Engineer: The target is the Rho-binding antiterminator from Gammaproteobacteria, and the binder is an antibody Fv, with heavy (HC) and light (LC) chains each numbered sequentially.

Target: MTKLISCDLHDHFEIVCMRRSQVQVTLADGNKQTGQALDIVLENGKEWLKLQTDSELLSINLLDINCLAAINNPIAAHNFVVELN

Starting Fv: VH: DVQLQESGPSLVKPSQTLSLTCSVTGDSSGVKYWSWIRKFPGNRLEYMGFVSKSGTTFYNPSLKSRISITRDTSKNQYYLDLNSVTTEDTATYYCANGTLDYWGQGTLVTVSA VL: DIVLTQSPATLSVTPGNSVSLSCRASQSIYFFLHWYQQKSHESPRLLIKYGSTRMSGIPSRFSGSGSGTDFTLSINSVETEDFGMYFCQQDYSNDTTFGGGTKLEIK

Here is the predicted structure of the unmutated complex.
């Protein structure tokens, strides 16, 4: 697992969606959501992560995400954590 | 840089409510939620819960019937209320940011008749 | 509830020797395991985040390893300032938990 100093947080979201990685996101309110990253969509001038949890498909505004963690990948180098500062 | 300072009584009687304040100074613009933790005699740490700036809370299930964590964002203060205390609640109480990077100095609260 | 079990409870070491402290989780927490040091009359100090990432200002003699359920904090060439309590902590779940701690003391 590698902590990255992000110059472009968008690249990490694009990578997890391309890989269909299991991720945990920590939201600005402290709550956590875990699921498969599917896509980043642009709607109404905002970017949304499409996250498939066990029970539902969530749309999460990227600006509400304080931490993105890619977990449980078969290739260990594909796991990482990126924190907003 | 963010600084946290716990304040409140150092002695509380059984059955009363323990009330503590966390005052936050410095640059807290990147911090979104705030935690309370306590350390019992014998060096056991227990996470008590958090409150976000928007008011979302999480409480440790073992405390859920007795705990309330609130905030006053205009004062940059965060509050812990623990109801119906017993001597088993004697501990050093800390506030911290949500990810537990920054901790206050802690305040010892003794629950005694 | 995710239980973290630290061993040993007490570790006596002569300064200059190296030690390893164990933390085991009751279920996989992936890499969401963090290590803290707490000296007498001080607040906990974060040493290692996410299993292996050393925090700024922490001496290189501290290192962390492991993932899943089995984690280790290693201290190479223990110095007298290192004596105190060490705790592991997981934040994979909102119900964050701590290990019972390891006391590192002078032999």
């Amino acid at each position: 697992m590698t902590k990255l100093i992000s110059c472009d947080l968008h690249d990490h979201f694009e990578i997890v969606c391309m890989r269909r990685s299991q991720v945990q996101v920590t939201l600005a309110d402290g709550n956590k959501q875990t699921g498969q990253a599917l896509d980043i969509v642009l709607e109404n001038g905002k970017e949304w992560l499409k996250l498939q949890t066990d029970s539902e498909l969530l749309s999460i505004n990227l600006l509400d995400i304080n931490c993105l963690a890619a977990i449980n990948n078969p290739i260990a180098a594909h796991n990482f954590v990126v924190e907003l500062n | 840089d963010v600084q946290l300072q716990e304040s409140g009584p150092s002695l509380v009687k059984p059955s009363q409510t323990l009330s503590l304040t966390c005052s936050v100074t410095g640059d807290s613009s990147g911090v979104k939620y705030w935690s309370w933790i306590r350390k019992f005699p014998g060096n056991r740490l227990e996470y008590m819960g958090f409150v976000s700036k928007s008011g979302t809370t999480f409480y440790n299930p073992s405390l859920k019937s007795r705990i309330s964590i609130t905030r006053d964002t205009s004062k940059n203060q965060y509050y812990l209320d623990l109801n119906s205390v017993t001597t088993e609640d004697t501990a050093t109480y800390y506030c911290a940011n949500g990810t537990l990077d920054y901790w206050g100095q802690g305040t010892l609260v003794t629950v005694s008749a | 509830d995710i239980v973290l079990t630290q061993s040993p409870a007490t570790l006596s070491v002569t300064p200059g020797n190296s030690v390893s402290l164990s933390c085991r989780a009751s279920q996989s927490i992936y890499f969401f395991l963090h290590w803290y040091q707490q000296k007498s009359h001080e607040s906990p100090r974060l040493l290692i985040k996410y299993g292996s990432t050393r925090m700024s200002g922490i001496p290189s003699r501290f290192s962390g390893s492991g993932s899943g359920t089995d984690f280790t904090l290693s201290i190479n060439s223990v110095e007298t300032e290192d004596f105190g309590m060490y705790f592991c902590q997981q934040d994979y779940s909102n119900d964050t938990t701590f290990g019972g701690g390891t006391k590192l003391e002078i032999k």

Where does the antibody sit?

Analyst: On a patch of strands and loops. The structures are computed, so every effect on binding is a prediction, not a measurement. HC meets target Asp29 and Gly30. LC aromatics cover target Ala69, Ile71 and Val81, with polar contacts to target Gln24, Asn31, Lys32 and Glu83.

Engineer: What does HC Y33W/D101Y do?

Analyst: HC Tyr33 rests on target Gly30, and HC Asp101 has no steady partner. The mutant is more likely to bind, by the model, and becomes the current lead. HC Trp33 spans target Thr26, Gly30 and Asn66, while HC Tyr101 makes no lasting contact. The broader ring probably helps, though the mutations arrive together.

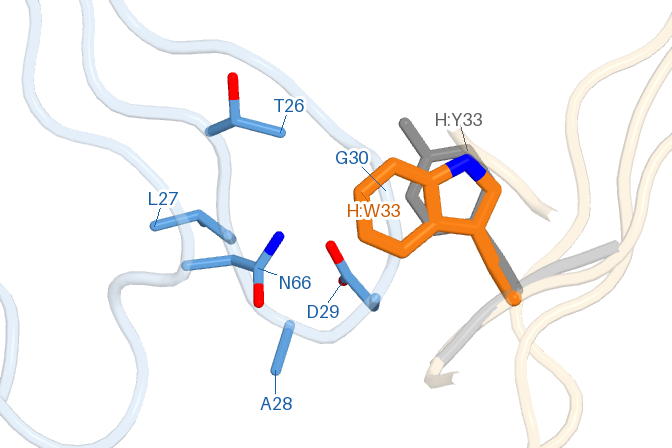
HC Y33W, old side chain gray and new orange, with target Thr26 through Gly30 and Asn66 in blue. In every panel, a dashed line is a polar contact in that particular model; the text follows the consensus of the predictions, so the two can differ.

Engineer: And HC G30N?

Analyst: HC Gly30 has no stable target contact. Expected affinity is about the same, so the current lead stays. The asparagine only grazes target Asn85, probably too lightly to matter.

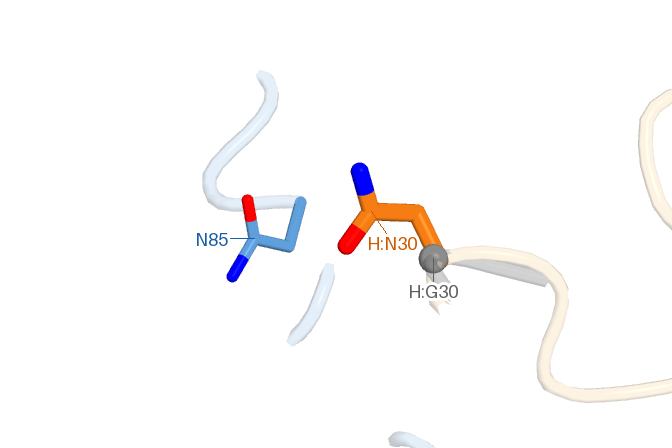
HC G30N with target Asn85.

Engineer: How about HC F50I with LC Y30R?

Analyst: HC Phe50 lies against target Gly30, and LC Tyr30 against target Ile71 and Asn72. By the model, this mutant is far less likely to bind, and it is dropped. No reliable placement emerges. Losing aromatic packing in both chains may be responsible, but neither mutation can be singled out.

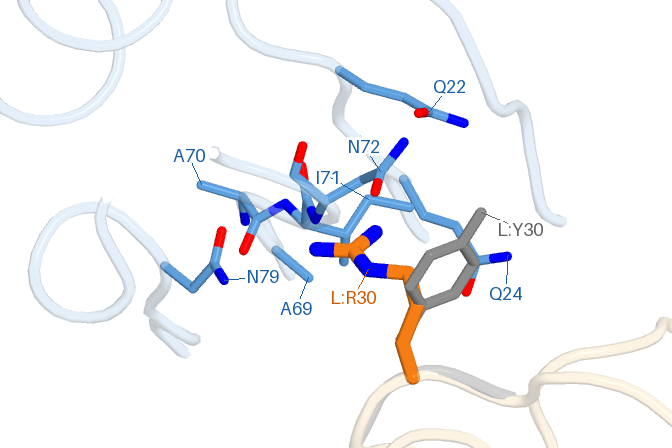
LC Y30R laid onto the earlier pose, near target Ile71 and Asn72.

Engineer: What about LC F32Y?

Analyst: LC Phe32 sits against target Gln24, Ala69 and Ile71. The mutation is expected to reduce affinity sharply, so phenylalanine stays. The complex is too uncertain to read, but the added hydroxyl may be crowded or poorly solvated in this largely nonpolar spot.

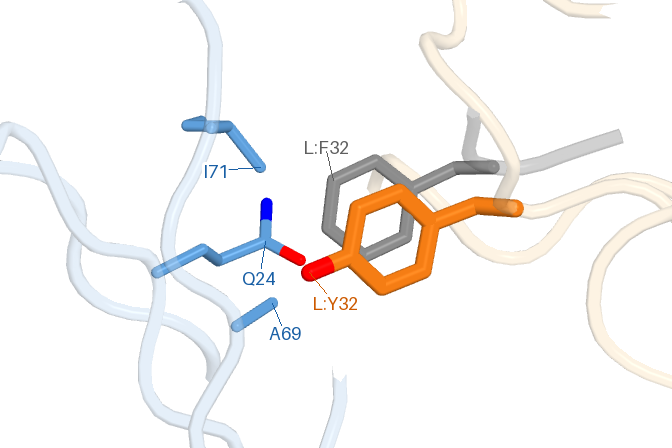
LC F32Y with target Gln24, Ala69 and Ile71.

Engineer: And HC S52T?

Analyst: HC Ser52 nestles against target Asp29. Binding becomes much less likely, by the model, and the mutant is discarded. Without a dependable pose I can only infer that threonine's extra methyl lacks room beside the target loop.

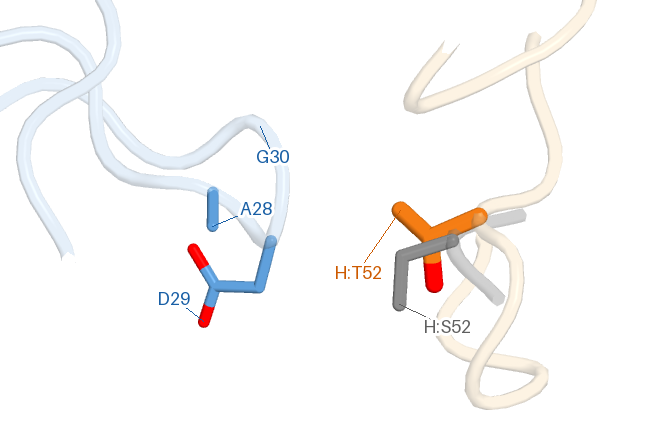
HC S52T with target Ala28, Asp29 and Gly30.

Engineer: What happens with HC T99Y?

Analyst: HC Thr99, in CDR-H3, has no consistent contact. This mutation is expected to enhance affinity and joins the current lead. The tyrosine lies against target Asn66, hydrogen-bonding to its side chain and backbone. HC Tyr101 now also meets target Glu83 and hydrogen-bonds to it. The longer side chain seems to bridge a gap and settle the loop.

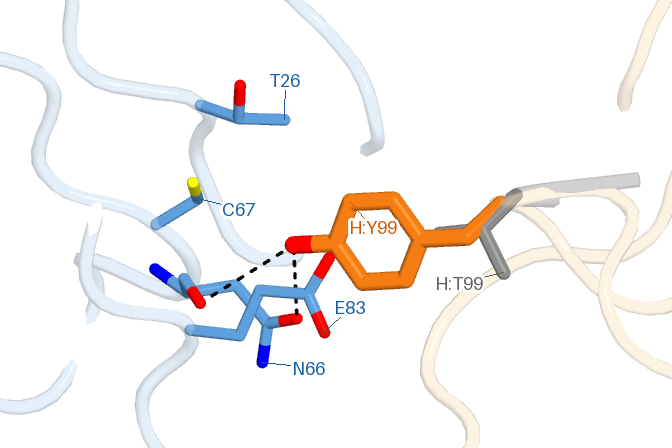
HC T99Y with target Thr26, Asn66, Cys67 and Glu83.

Engineer: And HC K32D?

Analyst: HC Lys32 leans on target Ala28. The mutant is about as likely to bind, by the model, and is not kept. Aspartate only brushes that alanine. HC Trp33 shifts from target Asn66 toward Ala28 and Asp29, and the HC Gly30 backbone gains a hydrogen bond while HC Tyr99 and LC Asn94 lose bonding. These changes may cancel.

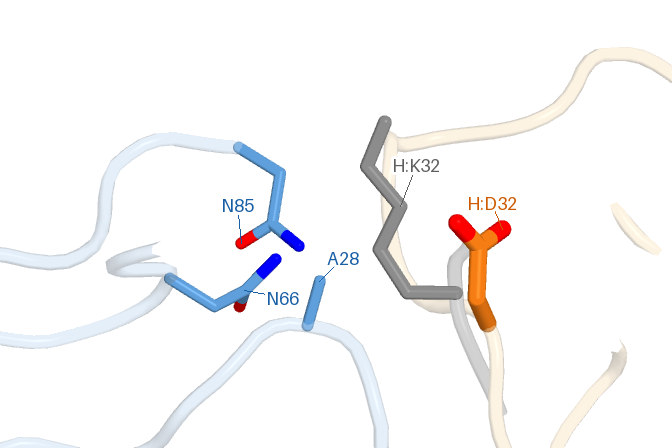
HC K32D with target Ala28, Asn66 and Asn85.

Engineer: What does LC S93R do?

Analyst: LC Ser93, in CDR-L3, skims target Lys32. Predicted affinity hardly moves, and serine stays. The arginine's backbone hydrogen-bonds to target Gln24 and Lys32, but LC Tyr92 and Asp91 lose their backbone bonds to those residues. It looks like an even trade.

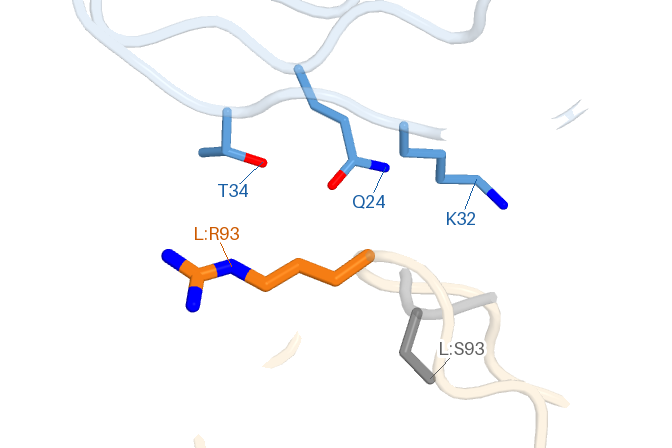
LC S93R with target Gln24, Lys32 and Thr34.

Engineer: And LC S93G/T96Y?

Analyst: LC Ser93 has that faint contact, and LC Thr96 has no steady one. The pair is expected to reduce affinity and is set aside. LC Gly93 makes backbone bonds to target Gln24 and Lys32, LC Tyr96 grazes that lysine, and LC Asp91 forms a salt bridge with it. However, HC Trp33 packing and an HC Tyr99 bond at target Asn66 disappear, as does the LC Tyr92 backbone bond. Those losses may outweigh the gains.

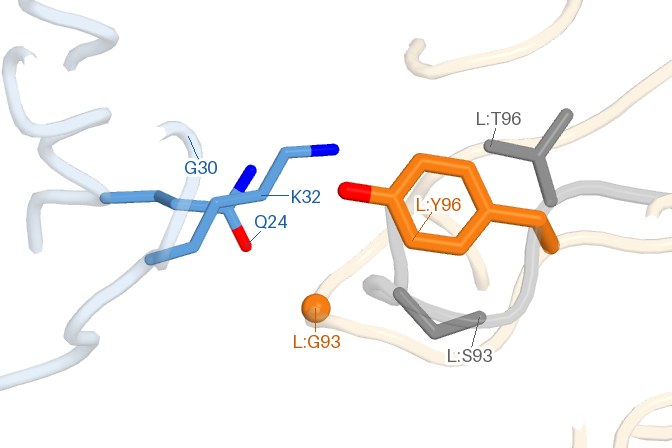
LC S93G/T96Y with target Gln24, Gly30 and Lys32.

Engineer: How about LC Y92L/S93G?

Analyst: LC Tyr92 presses on target Gln24 and bonds to it through the backbone, while LC Ser93 skims target Lys32. By the model, binding is about equally likely, so the current lead stands. Leucine scarcely reaches the glutamine, but glycine's backbone bonds to both target residues, perhaps compensating. The same target Asn66 contacts vanish as before, though HC Lys32 gains a bond there, so their loss alone may not explain the previous result.

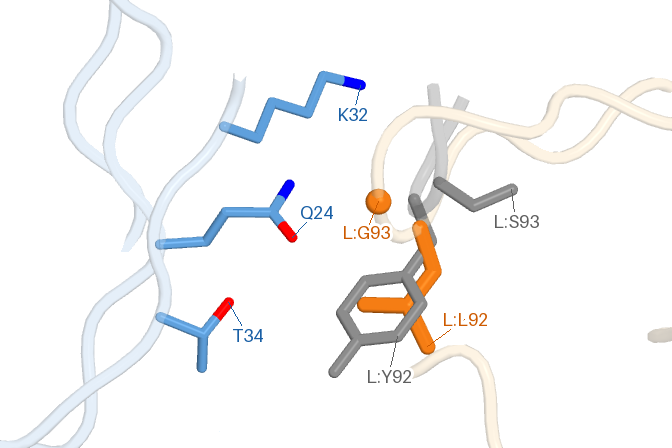
LC Y92L/S93G with target Gln24, Lys32 and Thr34.

Engineer: What about the reversion HC W33Y?

Analyst: HC Trp33 covers target Thr26, Gly30 and Asn66. Reverting is expected to reduce affinity, so tryptophan stays. Tyrosine reaches only target Gly30. This isolates a benefit of tryptophan, most likely its wider surface.

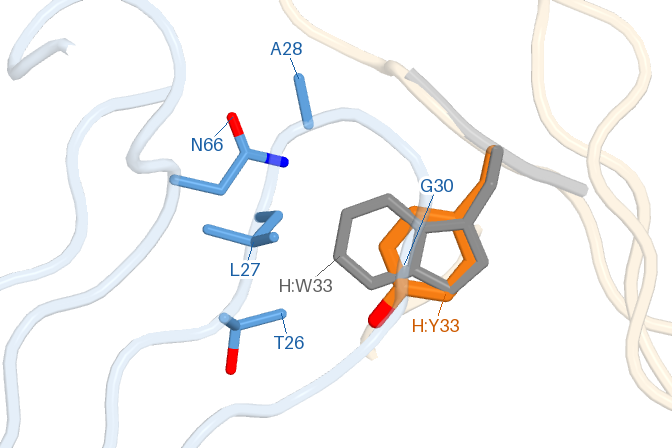
HC W33Y with target Thr26, Gly30 and Asn66.

Engineer: And HC S54I with LC F32I?

Analyst: HC Ser54 brushes target Asp29, and LC Phe32 covers target Gln24, Ala69 and Ile71. This mutant is less likely to bind, by the model, and is dropped. Both isoleucines make only glancing contact, and LC Phe31 loses target Ala69, although LC Asp91 gains a salt bridge to target Lys32. Thinner hydrophobic packing is a plausible cause, but the mutations are not separated.

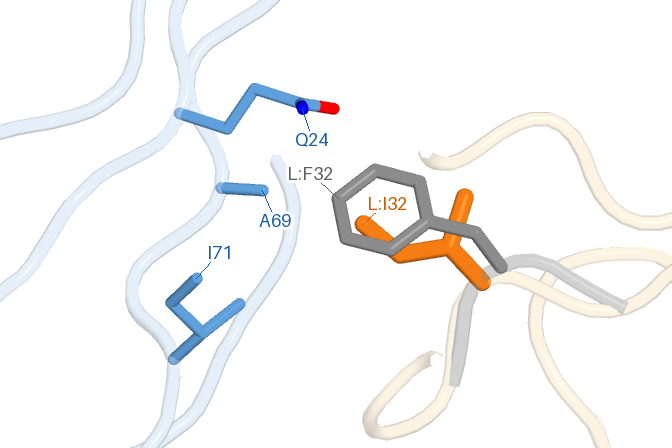
LC F32I with target Gln24, Ala69 and Ile71.

Engineer: What does LC D91S do?

Analyst: LC Asp91 makes a backbone hydrogen bond to target Lys32. Serine is expected to enhance affinity, and this mutant becomes the current lead. It only lightly touches target Gln24 and Lys32, so the contacts don't explain the gain. Possibly it avoids the cost of partly burying a charge.

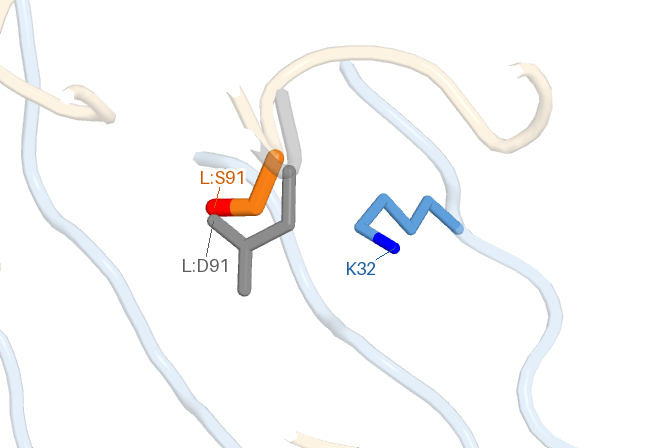
LC D91S with target Lys32.

Engineer: And LC Y92T?

Analyst: LC Tyr92 has both packing and a backbone bond with target Gln24. The mutation makes binding less likely, by the model, so tyrosine remains. Threonine keeps the bond but loses the packing, while LC Asn94 gains a bond to the target Lys32 backbone. Side-chain bulk may matter, since the larger leucine is tolerated, albeit alongside LC S93G.

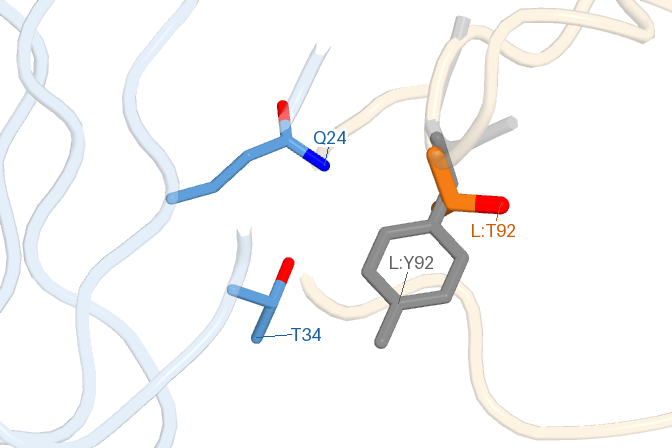
LC Y92T with target Gln24 and Thr34.

Engineer: How about LC Y50R/S91K?

Analyst: LC Tyr50 rests on target Val81 and hydrogen-bonds to target Glu83, while LC Ser91 grazes target Gln24 and Lys32. The pair is expected to reduce affinity greatly and is rejected. No trustworthy pose results. Losing the ring could hurt, as could placing a positive charge near target Lys32.

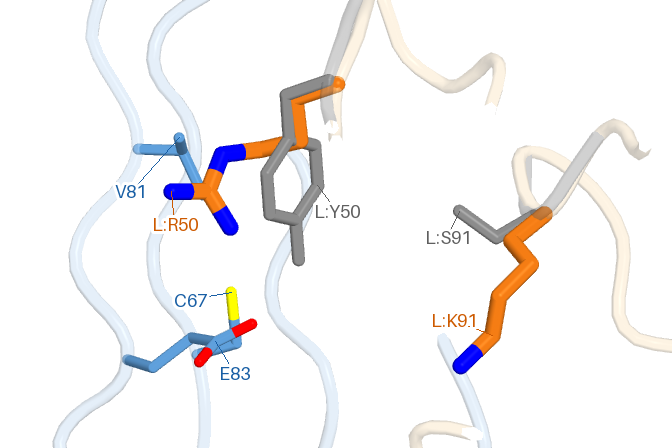
LC Y50R/S91K laid onto the earlier pose, with target Cys67, Val81 and Glu83.

Engineer: Which design is best overall?

Analyst: The one carrying HC Y33W/T99Y/D101Y and LC D91S. By the model, it is far more likely to bind than the start, with moderate confidence in its interface.

Final Fv: VH: DVQLQESGPSLVKPSQTLSLTCSVTGDSSGVKWWSWIRKFPGNRLEYMGFVSKSGTTFYNPSLKSRISITRDTSKNQYYLDLNSVTTEDTATYYCANGYLYYWGQGTLVTVSA VL: DIVLTQSPATLSVTPGNSVSLSCRASQSIYFFLHWYQQKSHESPRLLIKYGSTRMSGIPSRFSGSGSGTDFTLSINSVETEDFGMYFCQQSYSNDTTFGGGTKLEIK

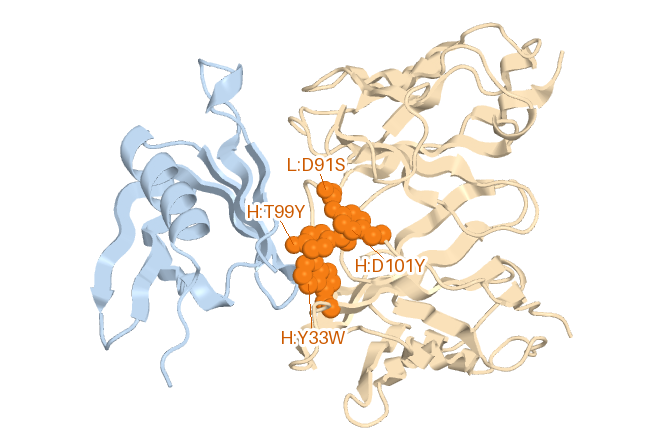
The final complex, target pale blue and binder pale orange, with changed side chains as orange spheres.

Engineer: So what does this target want from a binder?

Analyst: The predictions favor broad aromatic coverage edged with polar bonds. On HC, that means tryptophan at 33 across target Thr26, Gly30 and Asn66, and tyrosine at 99 bonding to that asparagine, with HC Phe50 and Tyr101 also in contact. On LC, they favor keeping the rings at 30, 31, 32 and 50 over target Ala69, Ile71 and Val81, and tyrosine at 92 against target Gln24. LC Lys49 pairs with target Glu83.

Small serines are favored at HC 52 and LC 91. Avoid even an extra methyl at HC 52 or a hydroxyl at LC 32, and be wary of trading interface rings for charged or branched side chains. Extra backbone bonds at LC 93 bring no predicted gain when other contacts are lost in exchange.